# Substitutions in a minibinder against a Lin1244/Lin1753 domain protein

The target is a Lin1244/Lin1753 domain-containing protein from the Terrabacteria group, or possibly one domain of it. Its site is mostly helical, with contributions from strands and loops.

Target sequence: MATRGGGVYFPVDAGFCDTQAARQVTRRYGAEGFLAYVRLLCMLLREDGGRLSVGLDEDWEDIADQVGLDCDATRGVVSCLAHYGALVVEDGTLFSPLVSSGIAAREDISEKRRAAAQARWERMNAARKEKKEG

Starting binder, 94 residues: PSLFEIVASLLKQLYAAEDPEEKENLFGELSGLLYRIMQEQNNFSLDELKEIIELGEKAIEKKKDDPSVKALKYDIIGIKFYEKGAKADAEAAQ

Here is the predicted structure of the unmutated complex.
């Protein structure tokens, strides 16, 4: 689903694995905890607006199934990541500041590009009408 | 200058900026640097994090009508949650 400047992805640069969130989730929950973190980011990237519902126990069961952990471990992983600012649980929703910031930036760029394309289309149509009449 | 000093200066510049091109450049530069703050969390004191949050919130309120501010809001939220956790860790260690 990648587009120019708006692909569905998150950055994995040299520092990603060395953040406190990545280190602590790996320390406390092992490689499976780190994998769950990556899976959570992928889940968030697929959601419109980058948010998952976590207001119900059923929501946590659905997340746990997708990340490959039991519910208690999943809640623990999310709590650990939230402690270090990698995830946020607020008003019954889960999001990542990194993912949400990227979505917002891409939406802003897309809006600007759409407006520019519409302006070009209108100029082209006006010019074509003048040429056919002249 | 340190990463803290650079980011603090850019947030102050964003607060004051009115030129659209200058604002767009500042938003872009801040996005990359705020991401680096999250990567280098151990290199910042609680006082430094608190100041970045305060400067960020001032710039966000001043620029609240600019659509580009939305990404900055999320960047500052990430730093706020980290600062909250770091403060709790420091208090537990006492």
């Amino acid at each position: 689903m990648a587009t120019r400047g708006g692909g569905v992805y998150f950055p994995v640069d040299a520092g990603f694995c060395d953040t406190q969130a990545a280190r602590q989730v790996t320390r406390r929950y092992g490689a499976e905890g780190f994998l769950a973190y990556v899976r959570l980011l992928c889940m968030l990237l697929r959601e419109d607006g980058g948010r998952l519902s976590v207001g119900l126990d059923e929501d946590w069961e659905d997340i746990a199934d997708q990340v490959g952990l039991d519910c208690d471990a999943t809640r623990g992983v999310v709590s650990c990541l939230a402690h270090y600012g990698a995830l946020v649980v607020e008003d019954g929703t889960l999001f990542s500041p990194l993912v949400s910031s990227g979505i917002a930036a891409r939406e802003d760029i897309s809006e600007k590009r759409r407006a520019a394309a519409q302006a070009r289309w209108e100029r082209m149509n006006a010019a074509r009408k003048e040429k056919k009449e002249g | 200058p340190s990463l803290f000093e650079i980011v603090a200066s850019l947030l102050k510049q964003l607060y004051a900026a009115e030129d659209p091109e200058e604002k767009e450049n500042l938003f872009g530069e801040l996005s990359g640097l705020l991401y680096r703050i999250m990567q280098e969390q151990n290199n910042f004191s609680l006082d430094e994090l608190k100041e970045i949050i305060e400067l960020g919130e001032k710039a966000i309120e001043k620029k609240k009508d600019d659509p580009s501010v939305k990404a900055l809001k999320y960047d500052i939220i990430g730093i706020k949650f980290y600062e909250k956790g770091a403060k709790a860790d420091a208090e537990a260690a006492q």

All structures and outcomes here are model predictions, so experiments might show something different.

The site offers nonpolar surface at Val88, Phe95, Pro97 and Leu98, along with polar or charged groups such as Asp13, Gln20, His83 and Asp108. The binder meets it with helices 2 and 4. Each variant is made from the running best and compared with it, beginning with the starting design.

## D89G

Binder Asp89, on helix 4, rests against target His83 and hydrogen-bonds to it. If we swap in glycine, does the binder hold onto the target any differently?

Yes, its predicted hold is far weaker, and the starting design stays. No reliable pose emerges. Glycine removes the side chain and makes helices less stable, and either effect could contribute.

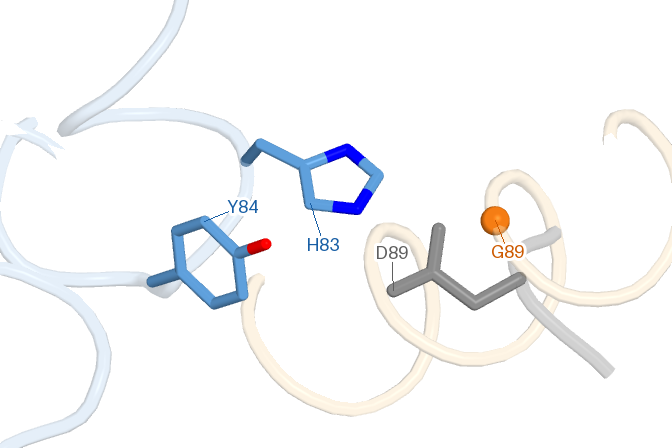
D89G laid onto the earlier design's pose near target His83 and Tyr84, with the old side chain gray, the new residue orange and target residues blue. Throughout, dashed lines are the polar contacts of just the one model drawn; the discussion ignores those that don't recur across predictions.

## I77W

Binder Ile77, on helix 4, lies against target Phe95. Would tryptophan here tighten or loosen the grip?

Loosen it greatly, the model predicts, so Ile77 stays. The variant cannot be placed on the target with confidence. The double ring may be too bulky for the space beside this strand.

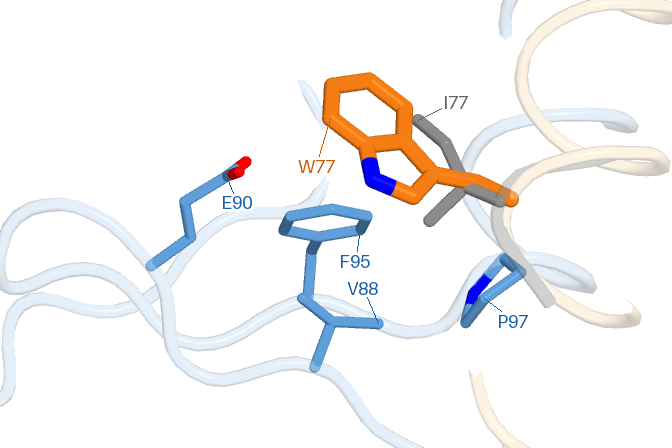
I77W laid onto the earlier design's pose, with target Val88, Glu90, Phe95 and Pro97.

## Y74W

Binder Tyr74, on helix 4, touches target Phe95, Pro97, Ser100 and Ser101. What does substituting tryptophan do to binding?

It sharply weakens predicted binding, and Tyr74 is kept. The bound arrangement is uncertain, but a surface that accommodates one ring plausibly fits the wider indole poorly.

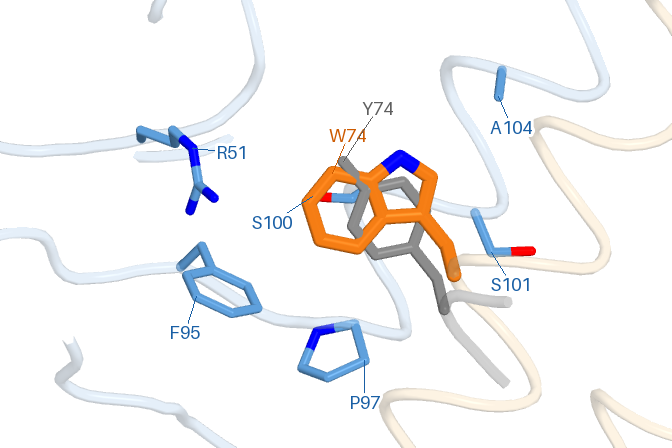
Y74W with target Arg51, Phe95, Pro97, Ser100 and Ser101.

## A88E

Binder Ala88, late in helix 4, makes no consistent contact with the target. Is glutamate here good or bad for binding?

Very good, by prediction, and this variant becomes the running best. Glu88 lies against target His83, so its longer reach and polar end may suit the histidine. Elsewhere, binder Tyr74 gains a hydrogen bond to target Arg51. Binder Met38 and Gln41 lose packing against target Gly85 and Gln20 respectively, and binder Gln39 loses a hydrogen bond to target Asp13. The benefit may therefore involve a wider adjustment of the interface.

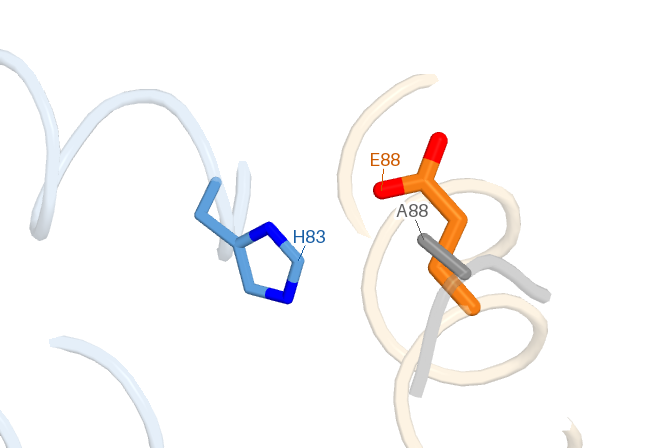
A88E with target His83.

## E88V

Binder Glu88 now touches target His83. If we swap in valine, does the hold change?

Yes, the modelled hold is much poorer, and Glu88 stays. There is no trustworthy pose to inspect. Because alanine here allows a defined complex without touching the histidine, valine may carry a cost of its own, perhaps because branching near the backbone suits helices poorly.

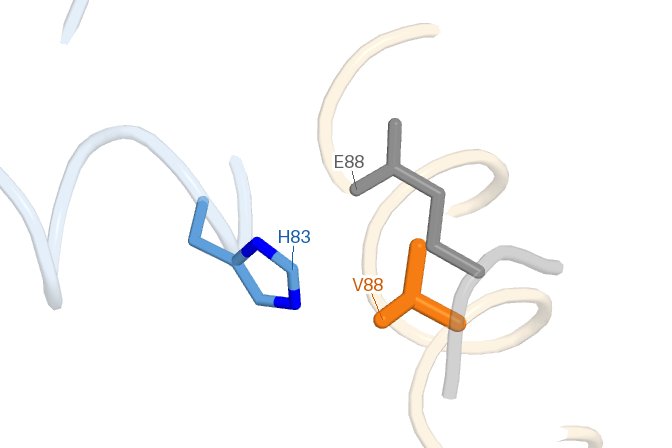
E88V with target His83.

## Q41V, P67G and S68A

Binder Gln41, on helix 2, grazes target Thr19, Gln20 and Tyr84. On helix 4, Pro67 brushes target Asp108, while Ser68 hydrogen-bonds to target Asp108 and Lys112. Would valine, glycine and alanine, respectively, tighten or loosen the grip?

Loosen it, according to the prediction, so none is carried forward. Val41 has no regular partner, and Gly67 still brushes target Asp108. Ala68 bonds only to that aspartate, through backbone, while binder Tyr74 gains contact with target Ala104. Losing the serine hydroxyl beside charged residues is a plausible cause, although the three substitutions cannot be separated.

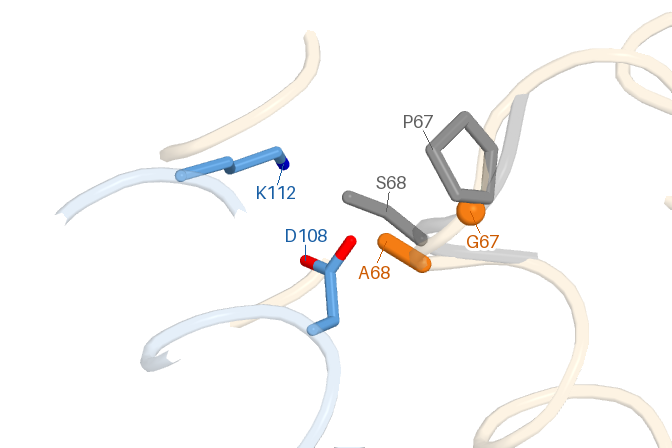
S68A and P67G with target Asp108 and Lys112.

## Y35M

Binder Tyr35, on helix 2, contacts target Pro11, Asp13 and Leu98 and hydrogen-bonds to the Pro11 backbone. What does methionine here do to binding?

It strengthens computed binding, and Y35M joins A88E in the running best. Met35 keeps the contacts with target Pro11 and Leu98 but gives up Asp13 and the hydrogen bond. Binder Gln39 now reaches target Phe16. A flexible nonpolar chain may fit this patch better than a rigid ring and leave its neighbour more room.

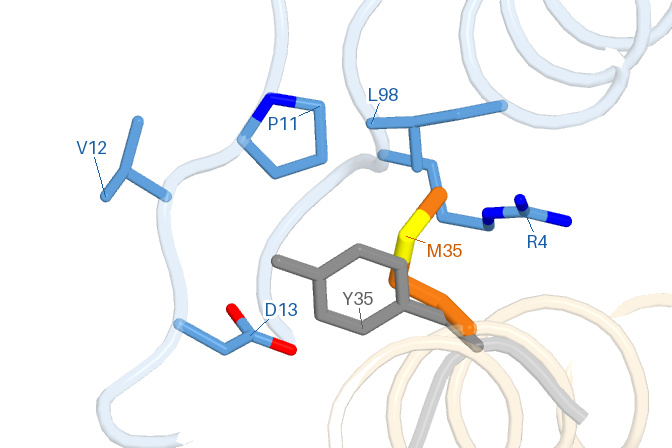
Y35M with target Arg4, Pro11, Val12, Asp13 and Leu98.

## E29A, M38L and D89P

On binder helix 2, Glu29 has no lasting target contact and Met38 touches target Leu98. Binder Asp89 now hydrogen-bonds to target His83 and Tyr84 and leans on the latter. Are alanine, leucine and proline, respectively, good or bad for binding?

Very bad, in the model, and the running best is unchanged. None of the new residues engages the target consistently, and binder Gln39 loses target Phe16. Proline is a natural suspect, since it disrupts helices and lacks the carboxylate, but the other substitutions may share the blame.

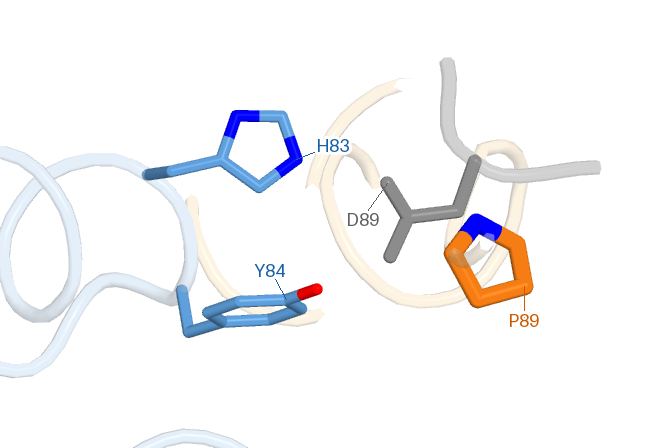
D89P with target His83 and Tyr84.

## Q39Y, N42E and D75Q

On binder helix 2, Gln39 contacts target Asp13 and Phe16 and hydrogen-bonds to the Asp13 backbone, while Asn42 bonds to the backbone of target Asp18. On helix 4, Asp75 bonds to target Ser101. If we swap in tyrosine, glutamate and glutamine, respectively, does the binder hold on any differently?

Yes, it is predicted to hold on better, and all three enter the running best. Tyr39 spreads across target Asp13, Gly15, Phe16 and Thr19 and hydrogen-bonds to the Pro11 backbone. Glu42 meets target Gln20 and forms a salt bridge with target Arg23. Gln75 only skims target Ser101.

Binder Tyr82 gains a hydrogen bond to target Gln20, and binder Asp89 replaces Glu88 in packing against target His83. Binder Met35 loses target Pro11, and binder Ala71 loses its backbone bond to target Ser101. The broad ring contact and new charge pair may outweigh these losses, but no single substitution can be credited.

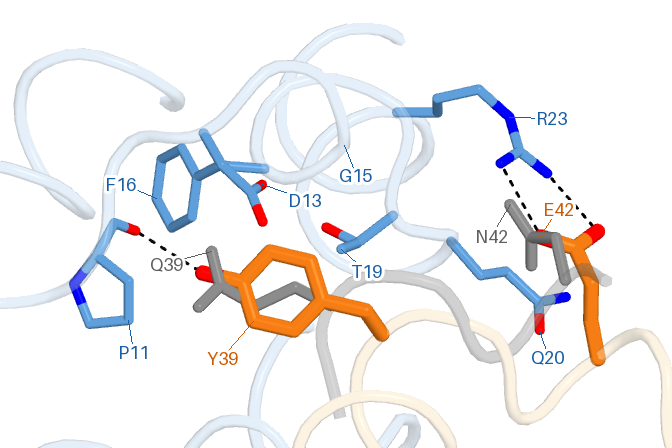
Q39Y and N42E with target Pro11, Asp13, Gly15, Phe16, Thr19, Gln20 and Arg23.

## Y39R, A71N and Y82I

Binder Tyr39 covers the patch around target Phe16. On helix 4, Ala71 nestles against target Ser101, Ala104 and Ala105, and Tyr82 contacts target Gln20 and Tyr84, hydrogen-bonding to the former. Would arginine, asparagine and isoleucine, respectively, tighten or loosen the grip?

Loosen it considerably, by prediction, so all are discarded. Arg39 trades the ring's contacts for a salt bridge to target Asp13. Asn71 keeps only target Ser101, and Ile82 merely grazes target His83, Tyr84 and Gly85.

Binder Gln41 gains contacts with target Gln20 and Tyr84, as does binder Ile77 with target Val88, but binder Met38 and Tyr74 lose target Pro97 and Arg51 respectively. Reduced packing across the substituted positions probably outweighs the gains.

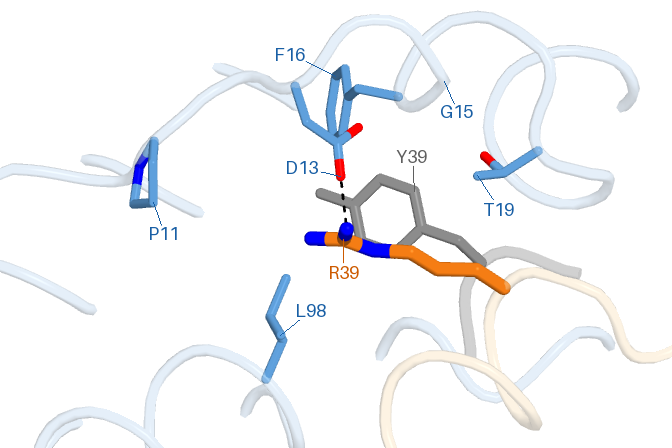
Y39R with target Pro11, Asp13, Gly15, Phe16 and Thr19.

## Y39F

Besides its ring contacts, binder Tyr39 hydrogen-bonds to the backbone of target Pro11. What does phenylalanine here do to binding?

Nothing notable; predicted binding holds steady, and Tyr39 stays. Phe39 loses that bond and target Gly15, keeps target Asp13, Phe16 and Thr19, and adds Leu98. The hydroxyl appears dispensable while a ring covers the patch.

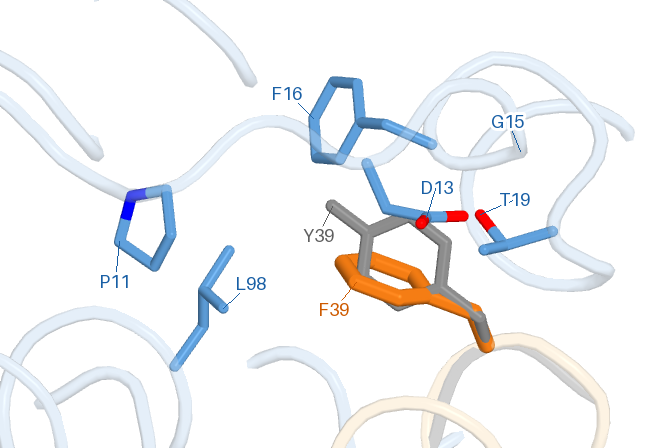
Y39F with target Pro11, Asp13, Phe16, Thr19 and Leu98.

## D89E

Binder Asp89 touches and hydrogen-bonds to target His83. Is the longer glutamate good or bad for binding?

Bad, the model predicts, and Asp89 remains. Glu89 makes the same kinds of contact, but binder Gly85 loses its backbone hydrogen bond to that histidine, and binder Tyr82 loses packing against target Gln20. The extra methylene may nudge this end of helix 4 out of position.

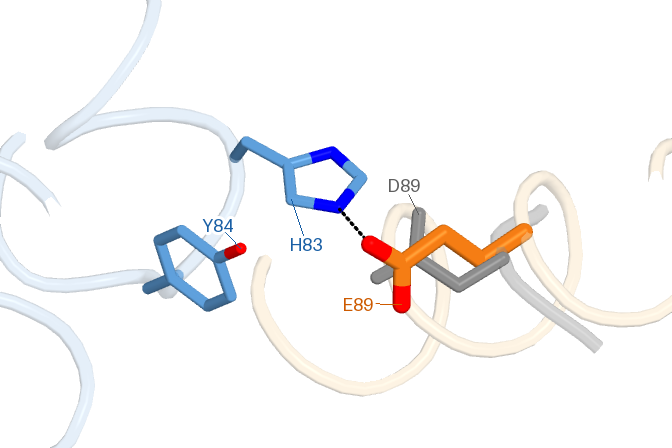
D89E with target His83 and Tyr84.

## M38V, A71V and I77V

Binder Met38 lies on target Pro97 and Leu98, binder Ala71 on target Ser101, Ala104 and Ala105, and binder Ile77 on target Phe95. If we swap in valine at all three, does the hold change?

Yes, the computed hold weakens, so the running best stands. Val38 has no dependable contact, Val71 loses target Ser101, and Val77 retains target Phe95. Binder Tyr74 also loses its bond to target Arg51. Valine may be too short at 38 and too broad at 71, though neither effect is isolated.

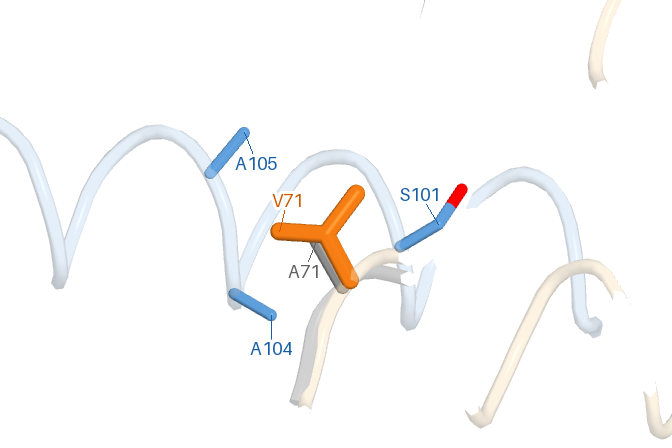
A71V with target Ser101, Ala104 and Ala105.

## A71L, Y74F and E88Q

Binder Ala71 again starts against target Ser101, Ala104 and Ala105. Binder Tyr74 hydrogen-bonds to target Arg51 and touches Phe95, Ser100 and Ser101, while binder Glu88 just brushes target His83. Would leucine, phenylalanine and glutamine, respectively, tighten or loosen the grip?

Loosen it, as modelled, and none is kept. Leu71 retains only target Ala105. Phe74 preserves the ring contacts but cannot make the hydrogen bond, and Gln88 still brushes the histidine. Crowding at 71, the missing hydroxyl and the lost charge could each contribute.

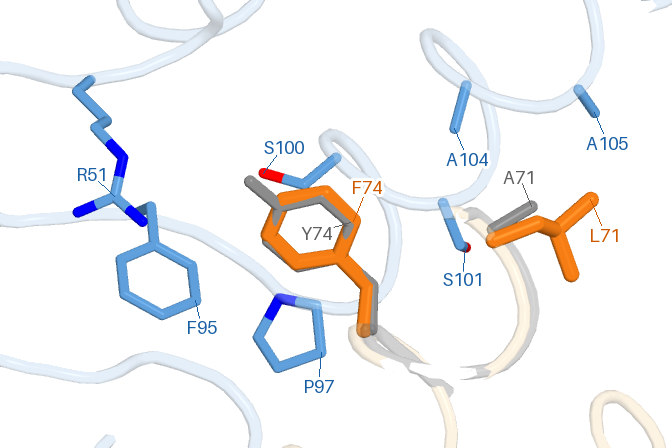
Y74F and A71L with target Arg51, Phe95, Ser100, Ser101, Ala104 and Ala105.

## I77F

Binder Ile77 still sits against target Phe95. What does phenylalanine here do to binding?

It greatly weakens predicted binding, and Ile77 is retained. Phe77 makes only glancing contact with the target ring. Together with I77W, this suggests that the space suits a compact aliphatic chain better than an aromatic one.

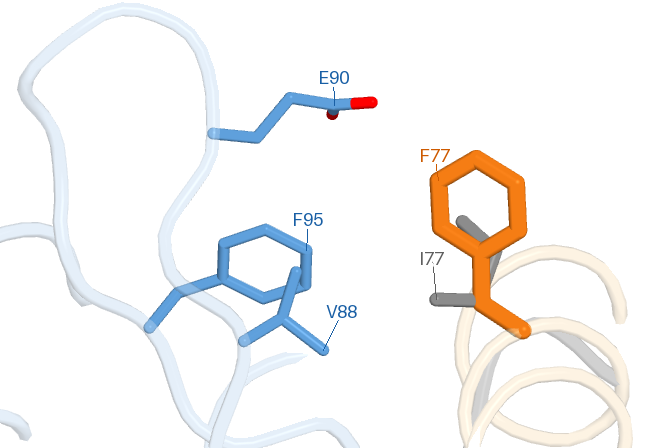
I77F with target Val88, Glu90 and Phe95.

## E42Q

Binder Glu42 touches target Gln20 and pairs with the charge of target Arg23. Is neutral glutamine good or bad for binding?

Neither, by prediction, so Glu42 stays. Gln42 loses the salt bridge and only skims target Asp18, Thr19 and Gln20. Binder Tyr39 exchanges target Gly15 for Leu98, binder Asp89 gains a hydrogen bond to target Tyr84, and binder Tyr82 loses its bond to target Gln20. The salt bridge may be worth little, or these shifts may compensate for it.

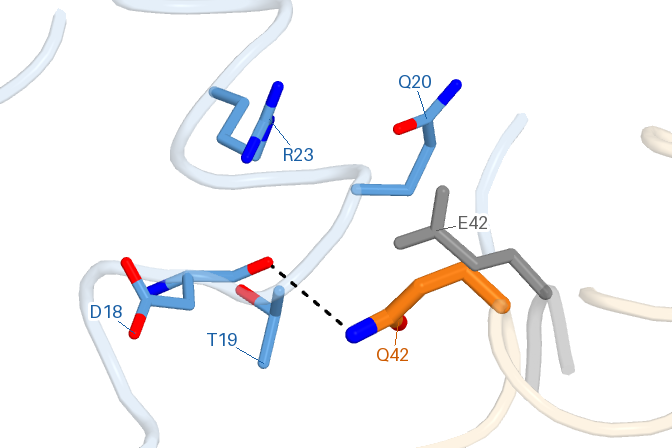
E42Q with target Asp18, Thr19, Gln20 and Arg23.

## What this target wants from a binder

The best design overall carries Y35M, Q39Y, N42E, D75Q and A88E. It is predicted to bind far better than the start, with a confidently modelled interface.

Final sequence: PSLFEIVASLLKQLYAAEDPEEKENLFGELSGLLMRIMYEQENFSLDELKEIIELGEKAIEKKKDDPSVKALKYQIIGIKFYEKGAKEDAEAAQ

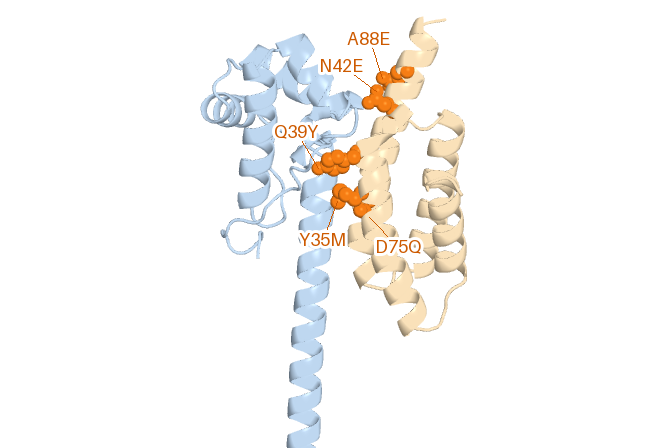
The final complex, with the target pale blue, the binder pale orange and side chains that differ from the start as orange spheres.

On binder helix 2, the predictions favor flexible nonpolar chains near target Leu98: methionine at 35 and, less certainly, at 38. Tyrosine and phenylalanine serve about equally at 39, over target Phe16, and the charge at 42 seems optional.

On helix 4, they favor tyrosine at 74 and isoleucine at 77 against target Phe95, with glutamate at 88 and the shorter aspartate at 89 near target His83. Glu88's faint final contact does not explain its large predicted benefit. Combined substitutions also suggest keeping serine at 68 for hydrogen bonding, a small alanine at 71 against the target helix, and tyrosine at 82. Binder Lys70 pairs with target Glu107, binder Phe81 touches target Val88, and binder Gly85 bonds to target His83, but no variant tests these positions.

The predictions disfavor aromatic rings at binder position 77, tryptophan at 74, valine at 88, and glycine or glutamate at 89. Proline at 89 and larger side chains at 71 also look worth avoiding, although they appear only alongside other substitutions.